Designing a minibinder against a bacterial LexA repressor DNA-binding domain-containing protein

This site, on a bacterial LexA repressor DNA-binding domain-containing protein, sets aromatic and aliphatic side chains on helices beside a long loop with exposed backbone. A binder has to cover nonpolar surface while compensating the polar groups that it separates from water.

Target sequence: MAAPPRFTEKQGQCLAFIWAYSQINERAPAERDLQRYSGVTPPSVHQMVLTLERVGLIRRKPGVARSIELLVNHNCLPTLQPNQPVKSSVQRY

Starting binder, 67 residues: MSAKEREKEVLRKLWRPYENGGRGELTLRVLRKGKRELKEILKERPDSAIVKFFLRNVEAWEKEFAQ

Predicted complex (target, then binder):
């Protein structure tokens, strides 16, 4: 059995978003930016951020907005999923 | 326009679906243009990790959308 990936698919999507956002905007995302991307509630976003920190995938400063830093190599990040259903079977007619 | 400035412009266009809830901006035409532009930028900035990342993404998205 191959070794399991270092992070789950959901965690990987979040990490990829954090990194890409930071590169494009030249600052870390706030949790609000993660909500917009993921479409989940603020408490769920906060718990994901806490989990990523607990397992050593990110570093952050509690109470400081936009302080998230990745602790994993960006080369291992997955491709970003679009945050909408872009593939539609409606066009099969 | 400098390579850095072109990089920001191309990335902003490819990032727009994530900013606008993903509505209506990511087409095969945009992906193919972005792919060509990212490859040109990488020639001038071969160490740009974000360009390498987006090139990988664009190629994956192009395959998905071409179906």
């Amino acid at each position: 059995m191959a070794a399991p990936p270092r992070f789950t698919e959901k965690q990987g999507q979040c990490l990829a978003f954090i990194w890409a956002y930071s590169q494009i905007n030249e600052r870390a995302p706030a949790e609000r930016d993660l909500q917009r991307y993921s479409g989940v509630t603020p408490p769920s976003v906060h718990q994901m951020v806490l989990t990523l920190e607990r397992v050593g995938l990110i570093r952050r400063k509690p109470g400081v907005a936009r302080s998230i830093e990745l602790l994993v190599n960006h080369n291992c990040l997955p491709t970003l999923q679009p945050n909408q259903p872009v593939k539609s079977s409606v066009q099969r007619y | 326009m400098s390579a850095k400035e072109r990089e920001k412009e191309v990335l902003r266009k490819l990032w727009r679906p994530y900013e606008n809830g993903g509505r209506g901006e990511l087409t095969l035409r945009v992906l193919r243009k972005g792919k060509r532009e990212l490859k040109e930028i990488l020639k001038e900035r071969p160490d740009s990790a974000i360009v390498k990342f987006f090139l990988r993404n664009v190629e994956a998205w192009e395959k998905e959308f071409a179906q």

All structures and outcomes here are computed rather than measured, and only experiments could confirm them. Each mutant is made from, and compared with, the baseline, which is the best design so far.

1. L11Q with I50V is predicted to be deleterious. In helix 1, Gln11 keeps leucine's contact with target Ile24 and adds a hydrogen bond to Asn25. In helix 3, Val50 still meets target Trp19, Ala20 and Gln23, and adds Ile24. However, the binder shifts and its Lys8 loses a salt bridge to target Glu26, among other losses that may outweigh the gains.

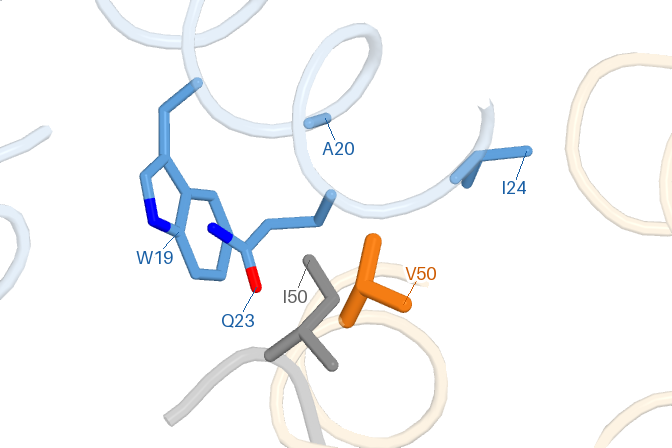
I50V near target Trp19, Ala20, Gln23 and Ile24, with the old side chain gray, the new one orange and target residues blue. In every panel, a dashed line is a polar contact in that particular model; the text counts only contacts that most of the models share.

2. I50Q with F53I ranks far lower. In the baseline, these helix 3 residues together cover target Trp19, Ala20, Gln23 and Leu80. The mutant cannot be placed reliably, but adding an amide and removing a ring plausibly spoils this largely nonpolar fit.

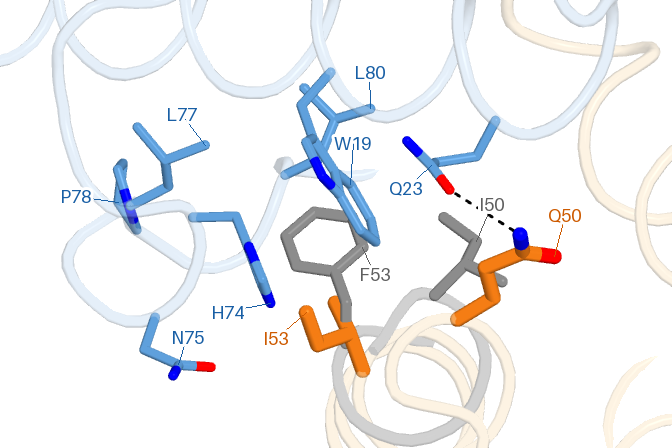
F53I and I50Q with target Trp19, Gln23 and Leu80.

3. R23K with A60L is predicted to be neutral, and neither is kept. Lys23, in a binder loop, only grazes target Gln84, as arginine does. Leu60 in helix 3 meets target Thr79 more fully than alanine, without evident benefit.

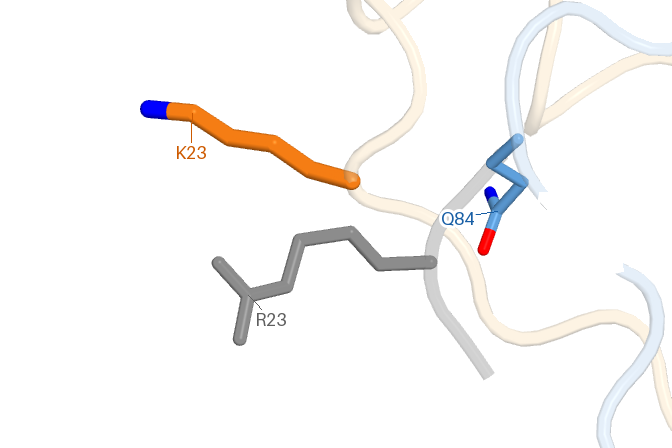
R23K beside target Gln84.

4. G22V with E64Y comes out ahead in the prediction and becomes the baseline. In helix 3, Tyr64 reaches target Pro82, whereas glutamate has no stable contact. In the loop, Val22 gives up glycine's marginal contact with target Gln84. Aromatic rings pair well with proline, which may explain the gain, although neither mutation is tested alone.

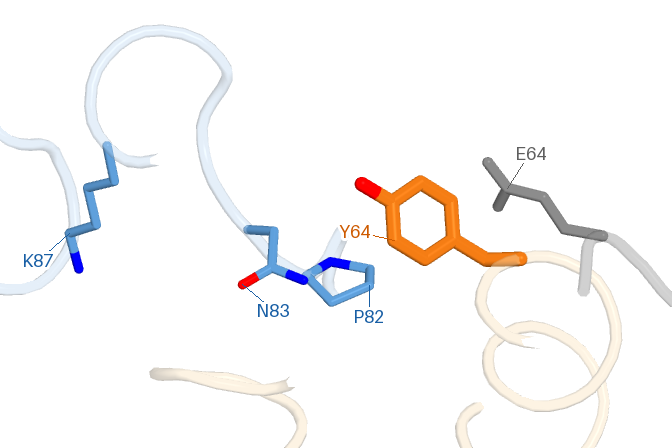
E64Y with target Pro82, Asn83 and Lys87.

5. For W15E with F54I, the predicted effect is strongly negative. Trp15 in helix 1 lies against target Phe17, Ala20, Tyr21, Ile24 and Leu80, a patch that glutamate merely skims. In helix 3, Ile54 loses phenylalanine's contact with target Ile24. Uncovering this hydrophobic surface and placing a charge beside it is probably costly.

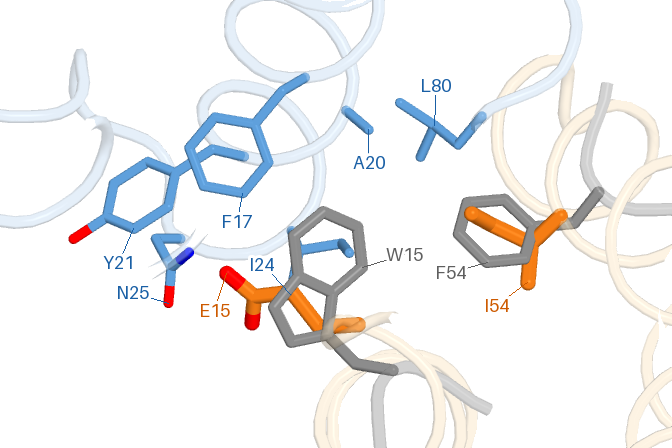
W15E and F54I with target Phe17, Ala20, Tyr21, Ile24 and Leu80.

6. G21A with L31T ranks higher, and both mutations enter the baseline. The loop glycine brushes target Asn83, and alanine extends this faint contact to Arg36 and Tyr37. Position 31, in helix 2, has no lasting target contact either way. Elsewhere, binder Leu26 gains contact with target Pro82, and binder Arg56 bonds to the backbone of target Leu77, so the benefit may be indirect.

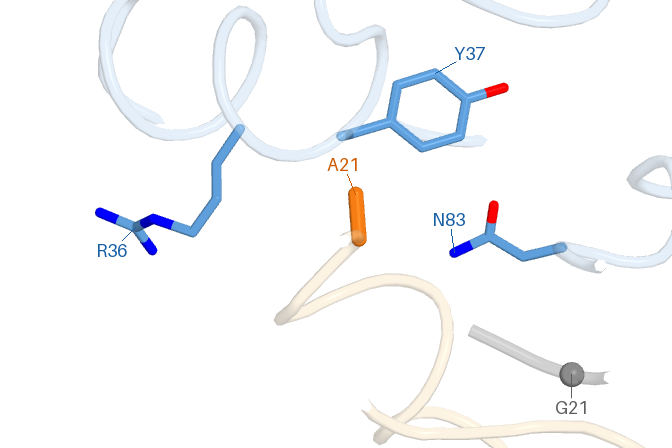
G21A near target Arg36, Tyr37 and Asn83, with the old binder overlaid on the new pose.

7. A49P with A60S comes out behind in the prediction. Pro49 keeps alanine's contact with target Trp19 and adds His74, while Ser60 stays against target Thr79. The contacts do not explain the result, though both mutations replace alanine in helix 3 with a poorer helix former.

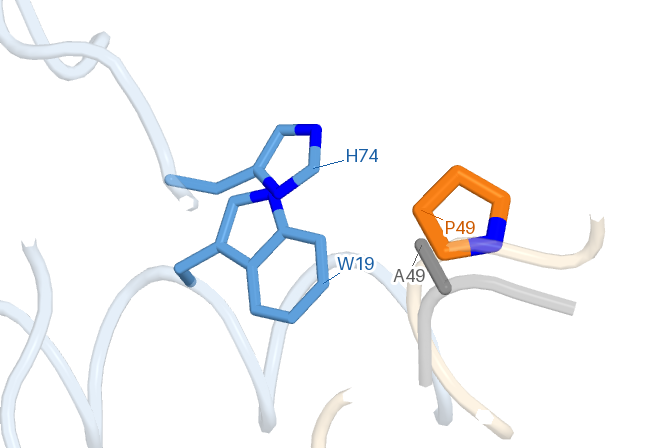
A49P beside target Trp19 and His74.

8. L11K with R29K is predicted to be strongly deleterious. Lys11 retains contact with target Ile24, bonds to its backbone and forms a salt bridge with target Glu26, but binder Lys8 loses its own bridge there. Position 29, in helix 2, engages the target in neither form. The new charge may simply compete for an occupied partner.

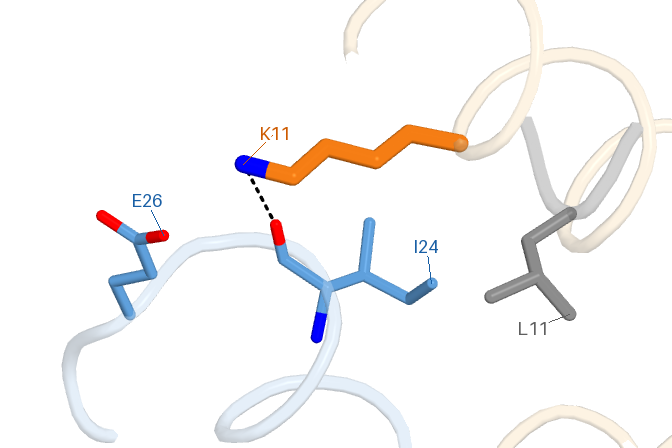
L11K with target Ile24 and Glu26.

9. L11K with D47N ranks far below the baseline. Lys11 again lies against target Ile24 and takes target Glu26 from binder Lys8, while binder loop position 47 has no persistent contact before or after. Similar losses with different companion mutations implicate L11K.

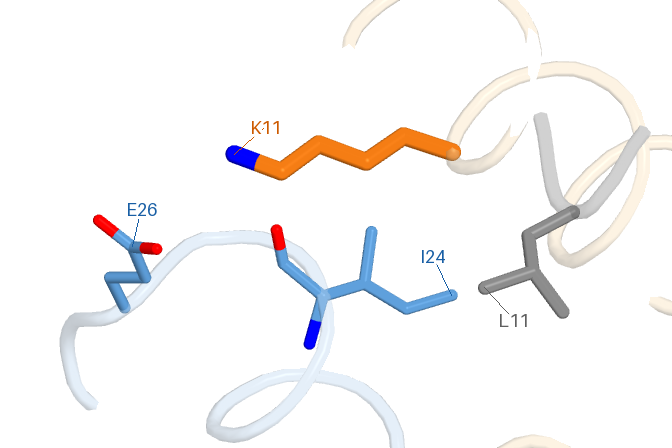
L11K near target Ile24 and Glu26, with the old binder overlaid on the new pose.

10. L11K with F53Y has a large negative predicted effect. The binder shifts, and Lys11, still beside target Ile24, bonds to the backbone of target Gln23. Tyr53 keeps phenylalanine's contact with target Trp19 and bonds to the backbone of Pro78 and Leu80. Lys11 takes over no salt bridge here, so a charge beside nonpolar Ile24 may be the common problem.

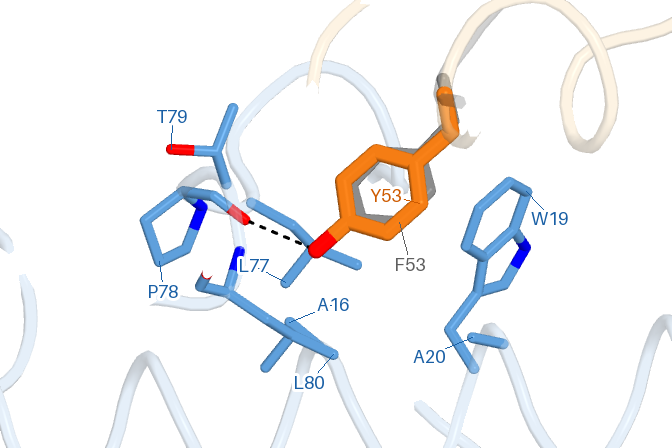
F53Y with target Trp19, Pro78, Thr79 and Leu80.

11. W15M with F53Y is predicted to be beneficial, and the pair is carried forward. Flexible, nonpolar Met15 preserves tryptophan's contacts with target Phe17, Ala20, Tyr21 and Ile24. Tyr53 stays against target Trp19, exchanges Leu80 for Pro78 and Thr79, and hydrogen-bonds to the Pro78 backbone. Binder Glu19 also gains contacts with target Tyr21 and Asn25. Tyrosine seems suited to this boundary between nonpolar surface and open backbone, but either mutation could supply the gain.

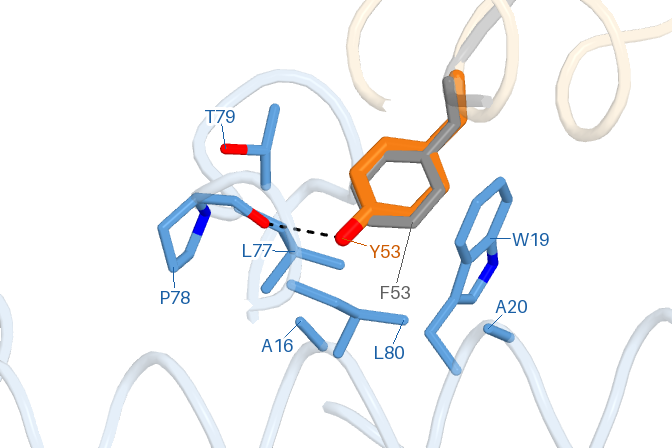
F53Y among target Trp19, Ala20, Pro78 and Thr79.

12. R23T with R56E falls far behind in the prediction. In the current baseline, binder Arg23 lies along target Pro82 and Asn83 and bonds to the backbone of Tyr37 and Gln84. Arg56, in helix 3, bonds to the backbone of target Leu77. No dependable binding arrangement emerges for the mutant, but threonine probably lacks the reach, and glutamate cannot donate arginine's hydrogen bonds.

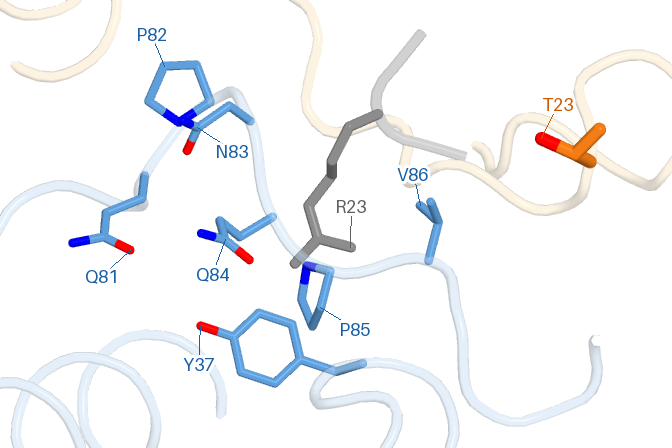
R23T near target Tyr37, Pro82, Asn83 and Gln84, with the mutant overlaid on the earlier design's pose.

13. E19N with N57M ranks much lower. In helix 1, Asn19 loses glutamate's contacts with target Phe17, Tyr21 and Asn25, and only grazes Arg36. In helix 3, Met57 touches target Thr79 and Leu80 but lacks asparagine's hydrogen bond to the Leu80 backbone. Binder Met15 also loses target Ala20 and Tyr21, suggesting that both helices fit less well.

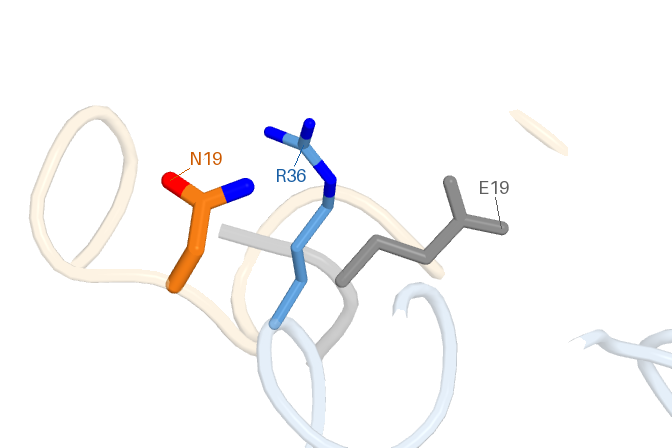
E19N near target Arg36, with the old binder overlaid on the new pose.

14. For Y18L with I50L, the predicted effect is negative. Tyr18 in helix 1 spans target Phe17, Tyr37, Leu80 and Gln81 and bonds to the Gln81 backbone, whereas leucine reaches only Leu80 and Pro82. Leu50 loses isoleucine's contact with target Ala20. Spanning the target's helices and loop probably benefits from tyrosine's length and hydroxyl.

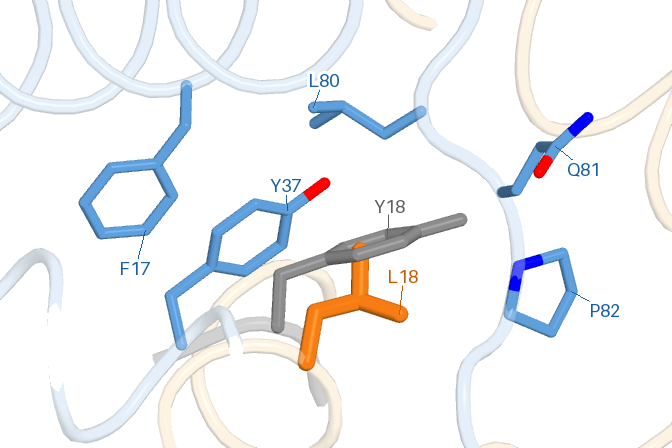
Y18L with target Phe17, Tyr37, Leu80, Gln81 and Pro82.

15. L11W with Y53I is predicted to be highly deleterious. The mutant's placement is too uncertain to assign contacts. Tryptophan may crowd target Ile24 where leucine fits, and isoleucine has neither tyrosine's ring for target Trp19 nor its hydroxyl for the Pro78 backbone.

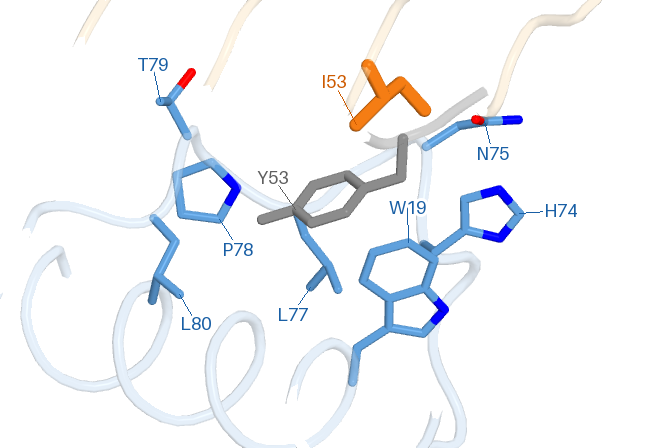
Y53I with target Trp19, Pro78, Thr79 and Leu80.

16. R23N with N57L comes out far behind in the prediction. Asn23 reduces arginine's broad network to a faint contact with target Asn83. Leu57 meets target Thr79 and Leu80 without asparagine's hydrogen bond, and binder Arg56 and Trp61 also lose their bonds to the target backbone. A new bond from binder Tyr53 to target Leu80 apparently cannot compensate.

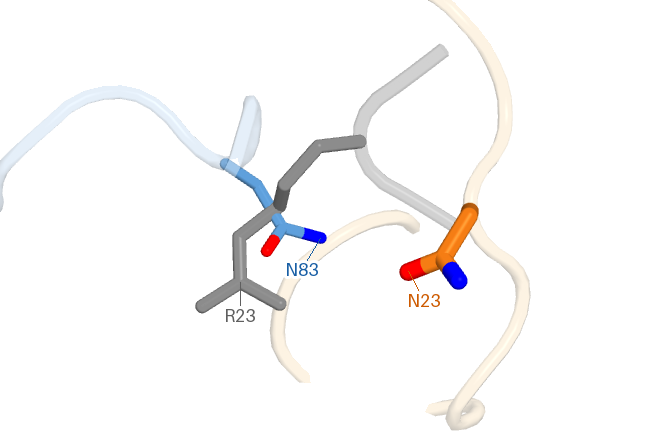
R23N near target Asn83, with the old binder overlaid on the new pose.

The best design is mutant 11, which carries W15M, G21A, G22V, L31T, F53Y and E64Y. It ranks far higher than the starting binder, and its interface is predicted with confidence.

Final sequence: MSAKEREKEVLRKLMRPYENAVRGELTLRVTRKGKRELKEILKERPDSAIVKYFLRNVEAWEKYFAQ

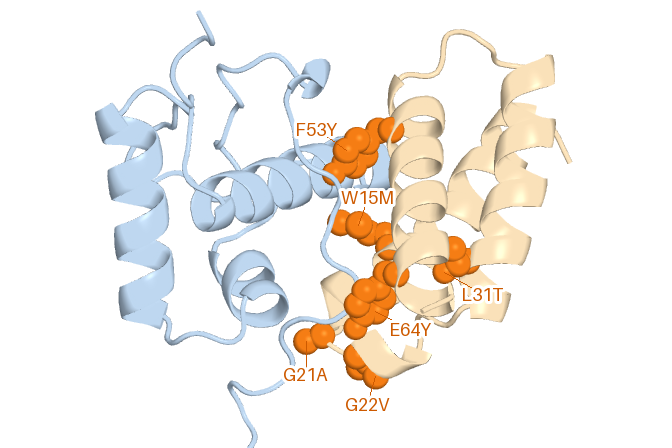
The final complex, with the target pale blue, the binder pale orange and side chains that differ from the start as orange spheres.

Against the target's helices, the predictions favor well-fitted nonpolar surface: binder Leu11 and Phe54 at target Ile24, binder Met15 across target Phe17, Ala20 and Tyr21, and binder Ile50 and the Tyr53 ring at target Trp19. At the polar edge, binder Lys8 and Glu19 pair with target Glu26 and Asn25, respectively.

Along the target's loop, they favor side chains that can hydrogen-bond to backbone, supplied by binder Tyr18, Arg23, Tyr53, Arg56, Asn57 and Trp61, together with the ring of binder Tyr64 against target Pro82.

Because the mutations come in pairs, individual effects remain inferences. The predictions argue most consistently against lysine at binder position 11, isoleucine at 53, short side chains at 23 and nonpolar replacements for Asn57, and more tentatively against a charge at 15 or loss of the ring at 18.